# Substitutions in a minibinder against Helicobacter FlgN

The binder covered a long, mostly helical surface of the flagellar protein FlgN from Helicobacter, where leucines, isoleucines and aromatic residues lay among lysines and glutamates. The 66-residue binder had two helices, the first supplying most of the nonpolar contacts and the second presenting a run of acidic side chains.

Target sequence: MLHQYLKDAICELKKLIELTQTDIADLSEAKNEVIFQRLPYKESLIKSFEQKKSLIDSAMVTLRDNNPQKSLSDLLDQEALDLLDELKIALKELKELNKGYAKSVYAVNEFYTSLLRKIVPHENNGYGGYAKPQQSFLTIQV

Starting binder: EIFKQLRKILKMQRKERMAQKAAFNWYKLLGDEALAKEAKEEEKELEEEEEEDEEFEEEIEEEEEQ

Co-folded model of the target and the binder:
């Protein structure tokens, strides 16, 4: 039913928010292994959210097709509209959180790239690139 | 190795971003102009983030070539 699909989607987004907050904290502590261990669970939540989105889409299309002269906001009851608003808030929160997370990933990448340039005898004279050693140095003890 | 892990994290973020972008479409369909404008703005921001991430992912893949 539409209300249950909306509730499930909200729950999945909130779980993603919590997991992403944890990922950001773990990234700042260089705990990449635990972030990697959570990826399958995060992927399953995203997939489940996409499935709920498909079900919600179908329900909205059906409502609109049966009442083409009315807007969806006129066709949905107040509970559904409230749930959609809560879902919007969660979507915006997750977007902002993920924006920050991506910046942290970029910063970590730049940090390791800079370390590699210091270890590998490489002169940047505008020809691009640097000699890459075996990646054994990048294995970090936790 | 670390670059492999970073790339996988970014790939997950891309999947999540695409799902979020698709979901904002609901608010464009509700018939409320303020919500539709808000949703388009959020989608634009997500598209800009996707472009930055895609460019960055290409850089990681080039660095990963050994």
């Amino acid at each position: 039913m539409l209300h249950q699909y909306l509730k499930d989607a909200i729950c999945e987004l909130k779980k993603l928010i919590e997991l992403t907050q944890t990922d950001i904290a773990d990234l700042s502590e260089a705990k990449n292994e635990v972030i990697f261990q959570r990826l399958p669970y995060k992927e399953s939540l995203i997939k489940s959210f996409e499935q709920k989105k498909s079900l919600i889409d179908s329900a909205m299309v059906t409502l609109r097709d049966n009442n083409p002269q009315k807007s969806l906001s006129d066709l949905l009851d107040q509970e559904a509209l409230d749930l959609l608003d809560e879902l919007k808030i969660a979507l915006k929160e997750l977007k902002e959180l993920n924006k920050g997370y991506a910046k942290s990933v970029y910063a970590v990448n730049e940090f390791y790239t800079s370390l590699l340039r210091k270890i590998v005898p490489h002169e940047n004279n505008g020809y691009g690139g640097y000699a890459k050693p075996q990646q054994s140095f990048l294995t970090i003890q936790v | 190795e670390i670059f492999k892990q970073l790339r996988k994290i970014l790939k997950m973020q891309r999947k999540e971003r695409m799902a979020q972008k698709a979901a904002f479409n609901w608010y464009k369909l509700l018939g409320d102009e303020a919500l539709a404008k808000e949703a388009k703005e959020e989608e634009k921001e997500l598209e800009e983030e996707e472009e930055e991430d895609e460019e960055f992912e290409e850089e990681i893949e080039e660095e990963e070539e050994q």

All structures and binding changes reported here were computed, and none was measured in the laboratory. Each design was made from, and compared with, the incumbent, the best design up to that point. Substitutions always refer to the binder.

## A19→K + E38→Q

The predicted call on A19→K + E38→Q was much worse binding. In the incumbent, A19 lay against target F49 and E50, and E38 formed salt bridges with target K88 and K92. The new design could not be placed reliably on the target, so its contacts were unknown. A charge beside the F49 ring may have been unfavorable, but neither substitution was isolated. Both were discarded.

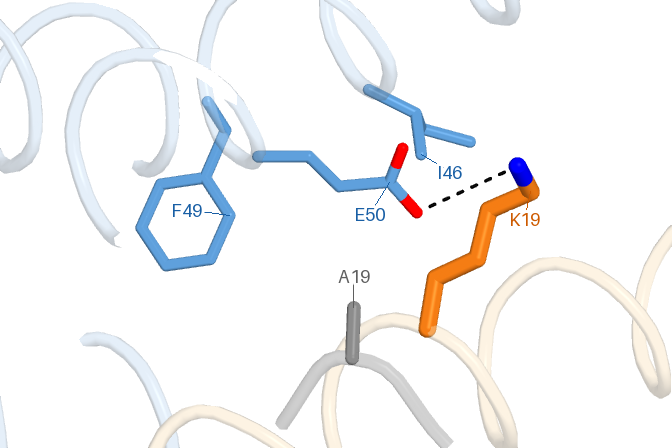
A19→K is shown near target I46, F49 and E50, with the old side chain gray, the new one orange and target residues blue. Throughout, dashed lines are the polar contacts of just the one model drawn; the text goes by what most predictions agree on, which may be fewer bonds.

## M12→V + E62→K

M12→V + E62→K was likely an improvement in predicted binding. Valine kept the methionine's contacts with target L39, K42 and E43 but no longer reached I46. Position 62 had no consistent partner before or after. Binder Q5 gained a hydrogen bond to target E33 and binder I9 reached target L39, while binder E49 lost its salt bridge to target K99. The shorter side chain may have let the first helix settle differently, although the credit could not be divided. This design became the incumbent.

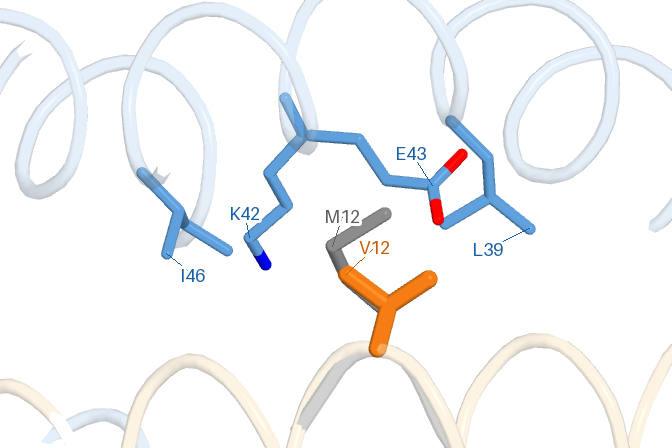
M12→V is shown with target L39, K42, E43 and I46.

## L10→M + A19→I

L10→M + A19→I was notable for leaving predicted binding about the same. Methionine retained target V105 and Y106 and added A102, while isoleucine met target F49 and E50 as alanine had. Position 19 thus appeared to accept a larger nonpolar residue, suggesting that any earlier difficulty with lysine involved more than bulk. The incumbent stayed.

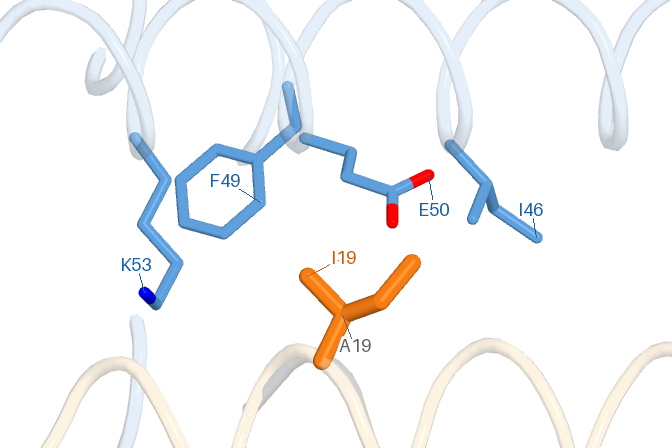
A19→I is shown with target I46, F49, E50 and K53.

## E63→I

Carrying E63→I, the binder was predicted to bind like the incumbent. The glutamate had only grazed target T113, whereas isoleucine rested against it. This added contact near the end of the second helix brought no evident benefit and was not kept.

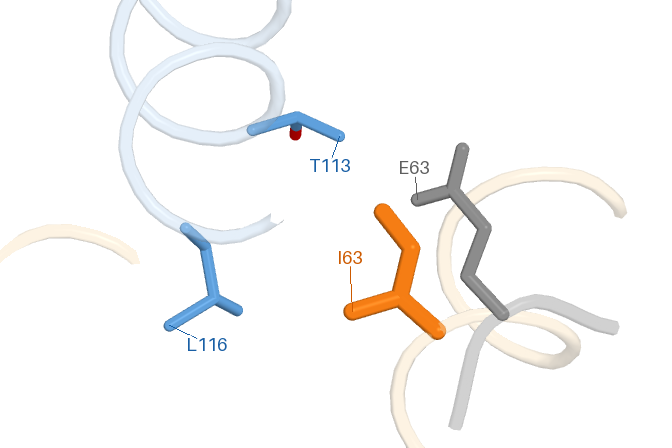
E63→I is shown with target T113 and L116.

## L46→K + E52→P

For L46→K + E52→P, the computed verdict was far weaker binding. Binder L46 had lain against target K95, and E52 had brushed target K103 and Y106. No dependable complex emerged for the new design. Lysine could have been repelled by K95, and proline, which lacks a backbone amide hydrogen, could have disrupted the second helix. Either was plausible, and the pair was dropped.

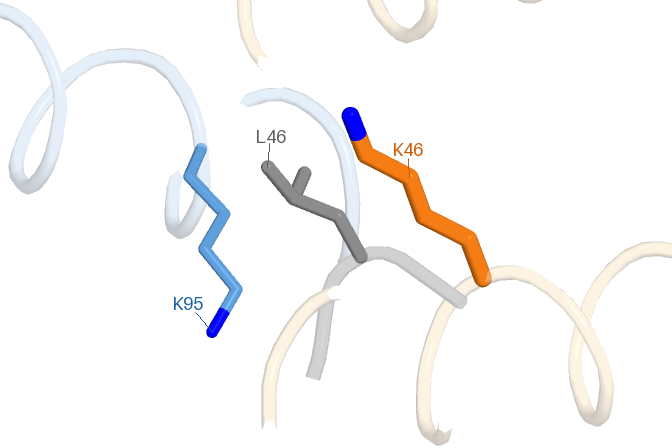
L46→K is shown beside target K95.

## E38→V + D53→F

E38→V + D53→F was likely a wash for predicted binding. Valine gave up the salt bridges to target K88 and K92 and found no lasting partner. Position 53 kept its hydrogen bond to target Y106, which ran through the binder's backbone. The E38 salt bridges seemed dispensable here, shifting suspicion for the first design's decline toward A19→K. Neither substitution was retained.

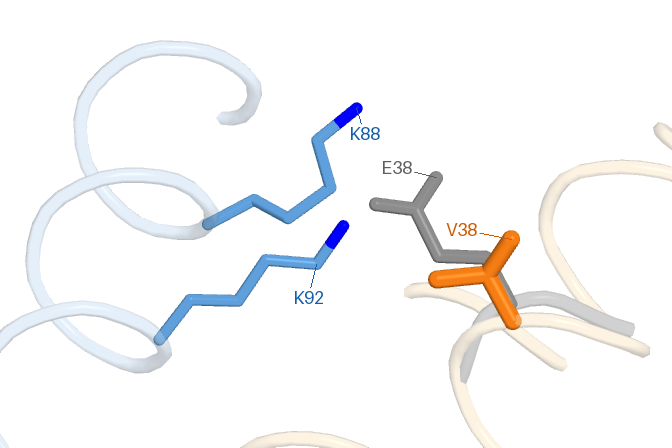
E38→V is shown with target K88 and K92.

## F24→M + F56→V

F24→M + F56→V deserved attention because it impaired predicted binding. In the first helix, F24 had covered target L91 and K92, and methionine kept only L91. In the second, F56 had covered target Y106 and N109, and valine kept only Y106. Losing the broad aromatic faces probably reduced coverage of the target, though the cost could not be assigned to either position. Both phenylalanines stayed.

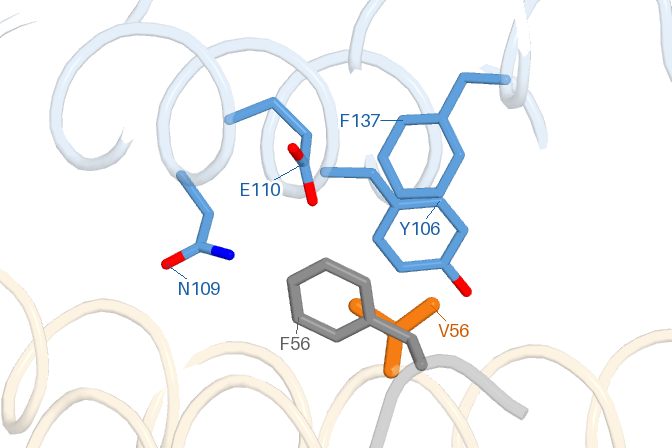
F56→V is shown with target Y106, N109, E110 and F137.

## I9→V

With I9→V, modelled binding matched that of the incumbent. Valine, shorter by a methyl group, kept target L39 and Y101 but lost I35, and binder V12 lost contact with target K42. The site apparently tolerated a slightly smaller branched residue. Isoleucine was retained.

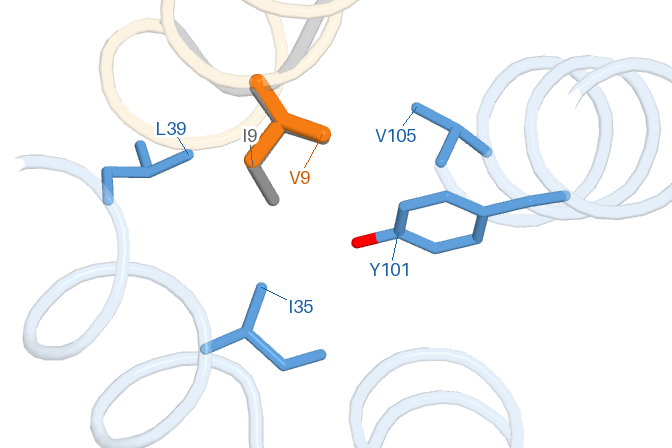
I9→V is shown with target I35, L39, Y101 and V105.

## E1→N

The predicted call on E1→N was better binding. Neither residue at the binder's N-terminus made a consistent contact with the target, so the contacts did not explain the gain. Removing a negative charge or altering the start of the helix may have contributed. This design became the incumbent.

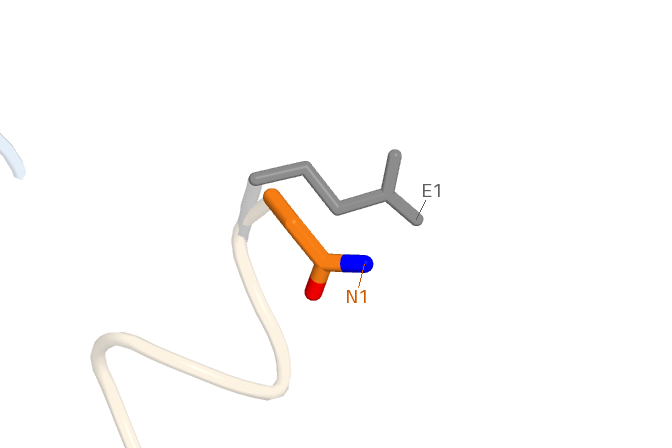
E1→N is shown with no target residue close enough to be drawn.

## E42→K

E42→K was likely neutral for predicted binding. The glutamate had formed salt bridges with target K92 and K95, and the lysine still lay against both without those bridges. Binder E49 gained a salt bridge to K95, so the neighboring acids may have compensated for the charge reversal. The incumbent was unchanged.

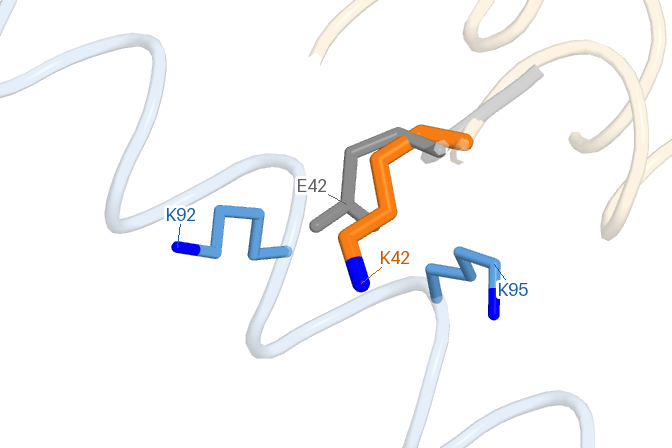
E42→K is shown with target K92 and K95.

## E16→L + Q20→I

E16→L + Q20→I merited a look because it improved predicted binding. Both positions lay in the middle of the first helix. E16 had touched target I46 and L94 and hydrogen-bonded to N98, and leucine kept all of these neighbors without the bond. Q20 had hydrogen-bonded to the backbone of target L91 while touching L91 and L94. Isoleucine lost that bond, kept the nonpolar contacts and added target K95. Elsewhere, binder W26 gained contact with target F49 and L84.

Burying polar groups costs them their contact with water, so hydrocarbon side chains probably suited this leucine-rich patch better, even at the price of hydrogen bonds. The gain belonged to the pair, and both substitutions were carried into the new incumbent.

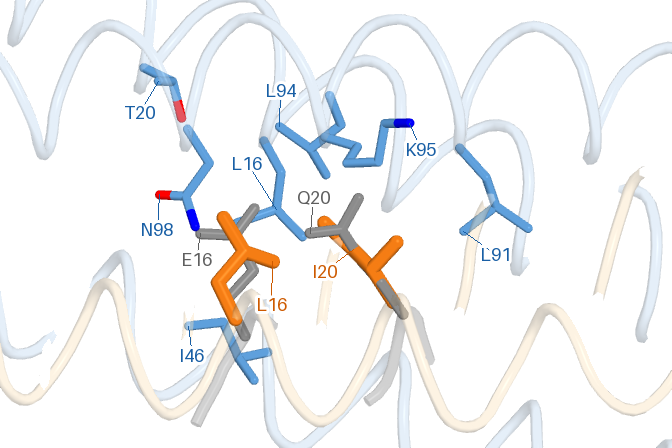
E16→L and Q20→I are shown with target L16, T20, I46, L91, L94, K95 and N98.

## E52→K + E63→I

Carrying E52→K + E63→I, the binder was expected to bind about as well as the incumbent. By this stage E52 formed a salt bridge with target K103 and touched Y106, while E63 paired with target R117. Lysine only skimmed Y106, and isoleucine again rested on target T113. These salt bridges, probably exposed to water, appeared to contribute little. The pair was not adopted.

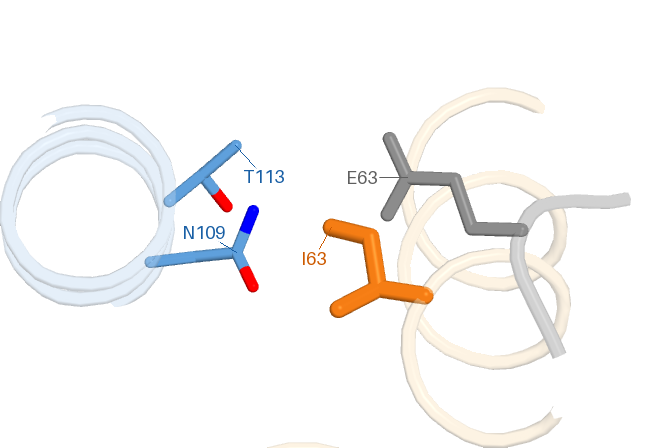
E63→I is shown near target N109 and T113, with the old binder laid onto the new pose.

## K8→E + W26→L

The computed verdict on K8→E + W26→L was no real difference in binding. Position 8 touched target F36 with either charge. W26 had spanned target F49, K53, I56, M60, L84 and L87 and hydrogen-bonded to D57, whereas leucine touched only K53, I56 and D57. Binder L29 and L30 newly reached target M60, which may have offset the loss of the large ring. The incumbent stayed.

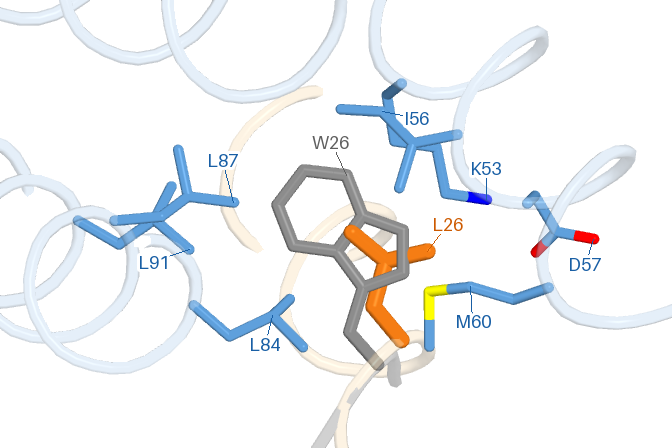
W26→L is shown with target K53, I56, D57, M60, L84, L87 and L91.

## K8→E + R17→F

K8→E + R17→F was likely a large setback for predicted binding. Position 8 again kept target F36. R17 had made only glancing contact with target N98, A102 and Y106, and phenylalanine grazed N98 alone. Farther along the helix, binder L30 lost its backbone hydrogen bond with target S73, and binder F24 shifted from target K92 to K95. Because K8→E had been tolerated alongside W26→L, R17→F was the likelier cause, though its sparse contacts did not explain so large a drop. The design was rejected.

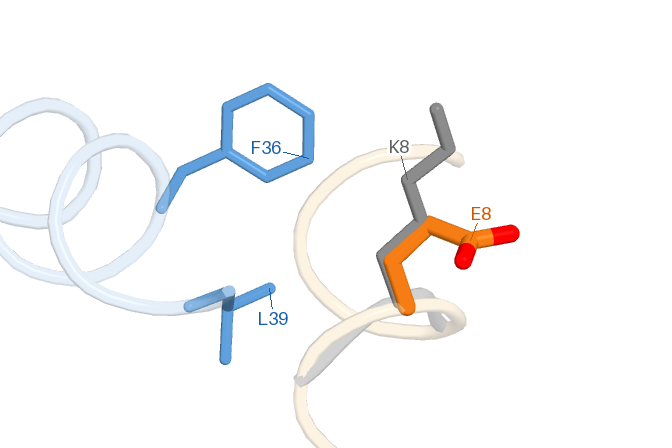
K8→E is shown with target F36 and L39.

## E64→L

E64→L was informative in that it did not move predicted binding. Neither side chain at this position near the C-terminus engaged the target consistently, so the leucine apparently had no target surface to cover. It was not carried forward.

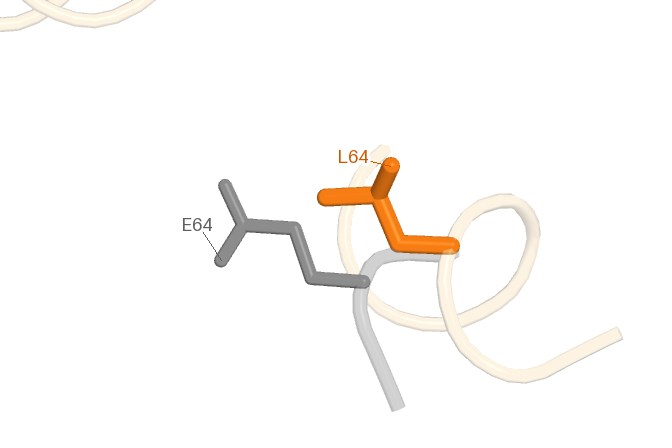
E64→L is shown with no target residue near enough to appear.

## Q13→N

With Q13→N, the binder was predicted to bind much as the incumbent did. The shorter amide kept the backbone hydrogen bond to target N98, formed further hydrogen bonds with that residue and still touched target A102, but lost Y101. The polar gains may have balanced the lost aromatic contact. Glutamine was kept.

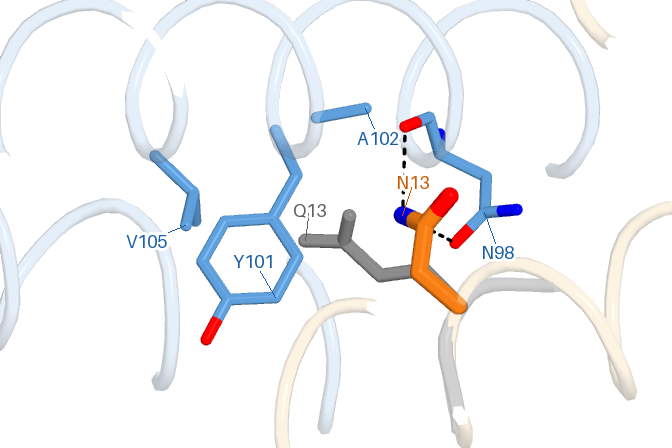
Q13→N is shown with target N98, Y101, A102 and V105.

## E42→Q + E45→D

The predicted call on E42→Q + E45→D was no difference. Glutamine replaced the salt bridges to target K92 and K95 with a hydrogen bond to K95, while still touching K92. Aspartate, like E45, paired with K95 and remained near the like-charged target E96. Position 42 again seemed not to need a negative charge, and the incumbent stood.

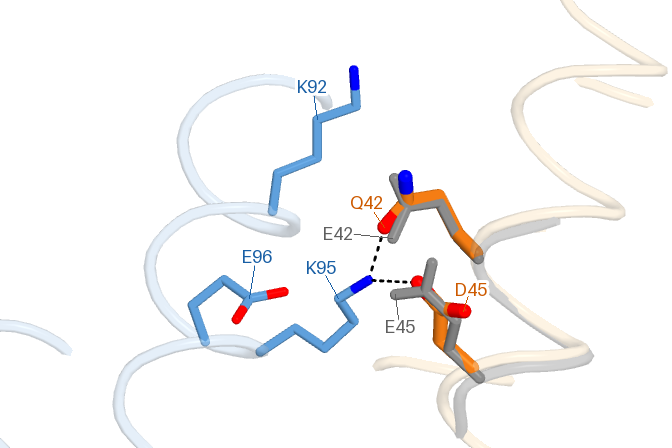
E42→Q and E45→D are shown with target K92, K95 and E96.

## F3→L

F3→L was likely a wash in predicted binding. The phenylalanine had touched target N109, Y112, T113 and L116, and leucine retained only L116. The contacts did not explain why this loss was tolerated, although the position lay at one end of the interface. F3 was retained.

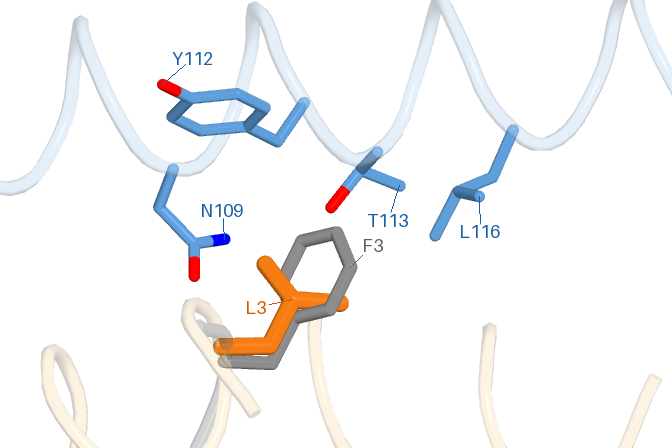
F3→L is shown with target N109, Y112, T113 and L116.

## The final design

The best design overall carried E1→N + M12→V + E16→L + Q20→I + E62→K. It was predicted to bind far better than the starting binder, with a confidently modelled interface.

Final binder: NIFKQLRKILKVQRKLRMAIKAAFNWYKLLGDEALAKEAKEEEKELEEEEEEDEEFEEEIEKEEEQ

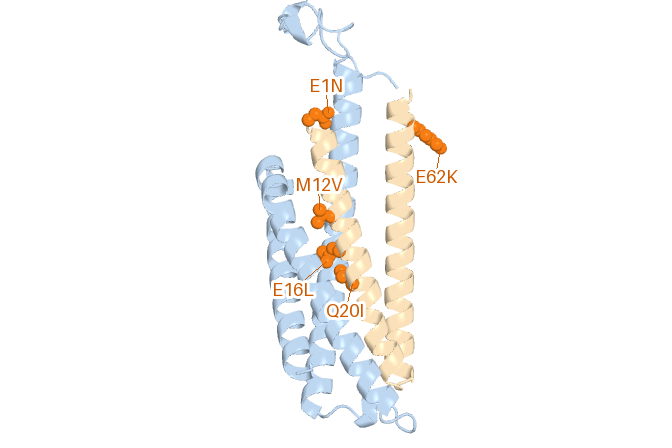
The whole final complex is shown with the target pale blue, the binder pale orange and the side chains that differ from the start as orange spheres.

## What the predictions favored on FlgN

The predictions favored a nonpolar face along the binder's first helix. At its center, binder L16 and I20 covered target I46, L91 and L94 and were preferred together over the original polar pair. Binder I9 and V12 met target L39, with isoleucine or valine serving at position 9, and alanine or isoleucine suited position 19 against target F49. Keeping the aromatic pair F24 and F56 was favored, while leucine was tolerated at positions 3 and 26. Binder L6, A23, Y27 and L30 also lined the interface but were never varied.

Position 13 accepted either amide beside target N98. The second helix's acids faced target lysines and R117, yet the salt bridges from positions 38, 42, 52 and 63 could be lost with little predicted effect. Asparagine was favored over glutamate at position 1, for reasons that remained unclear.

The predictions argued most strongly against designs containing lysine at position 19, phenylalanine at position 17, or lysine at 46 together with proline at 52. Each of these substitutions was made only as part of a pair, so its individual cost remained an inference.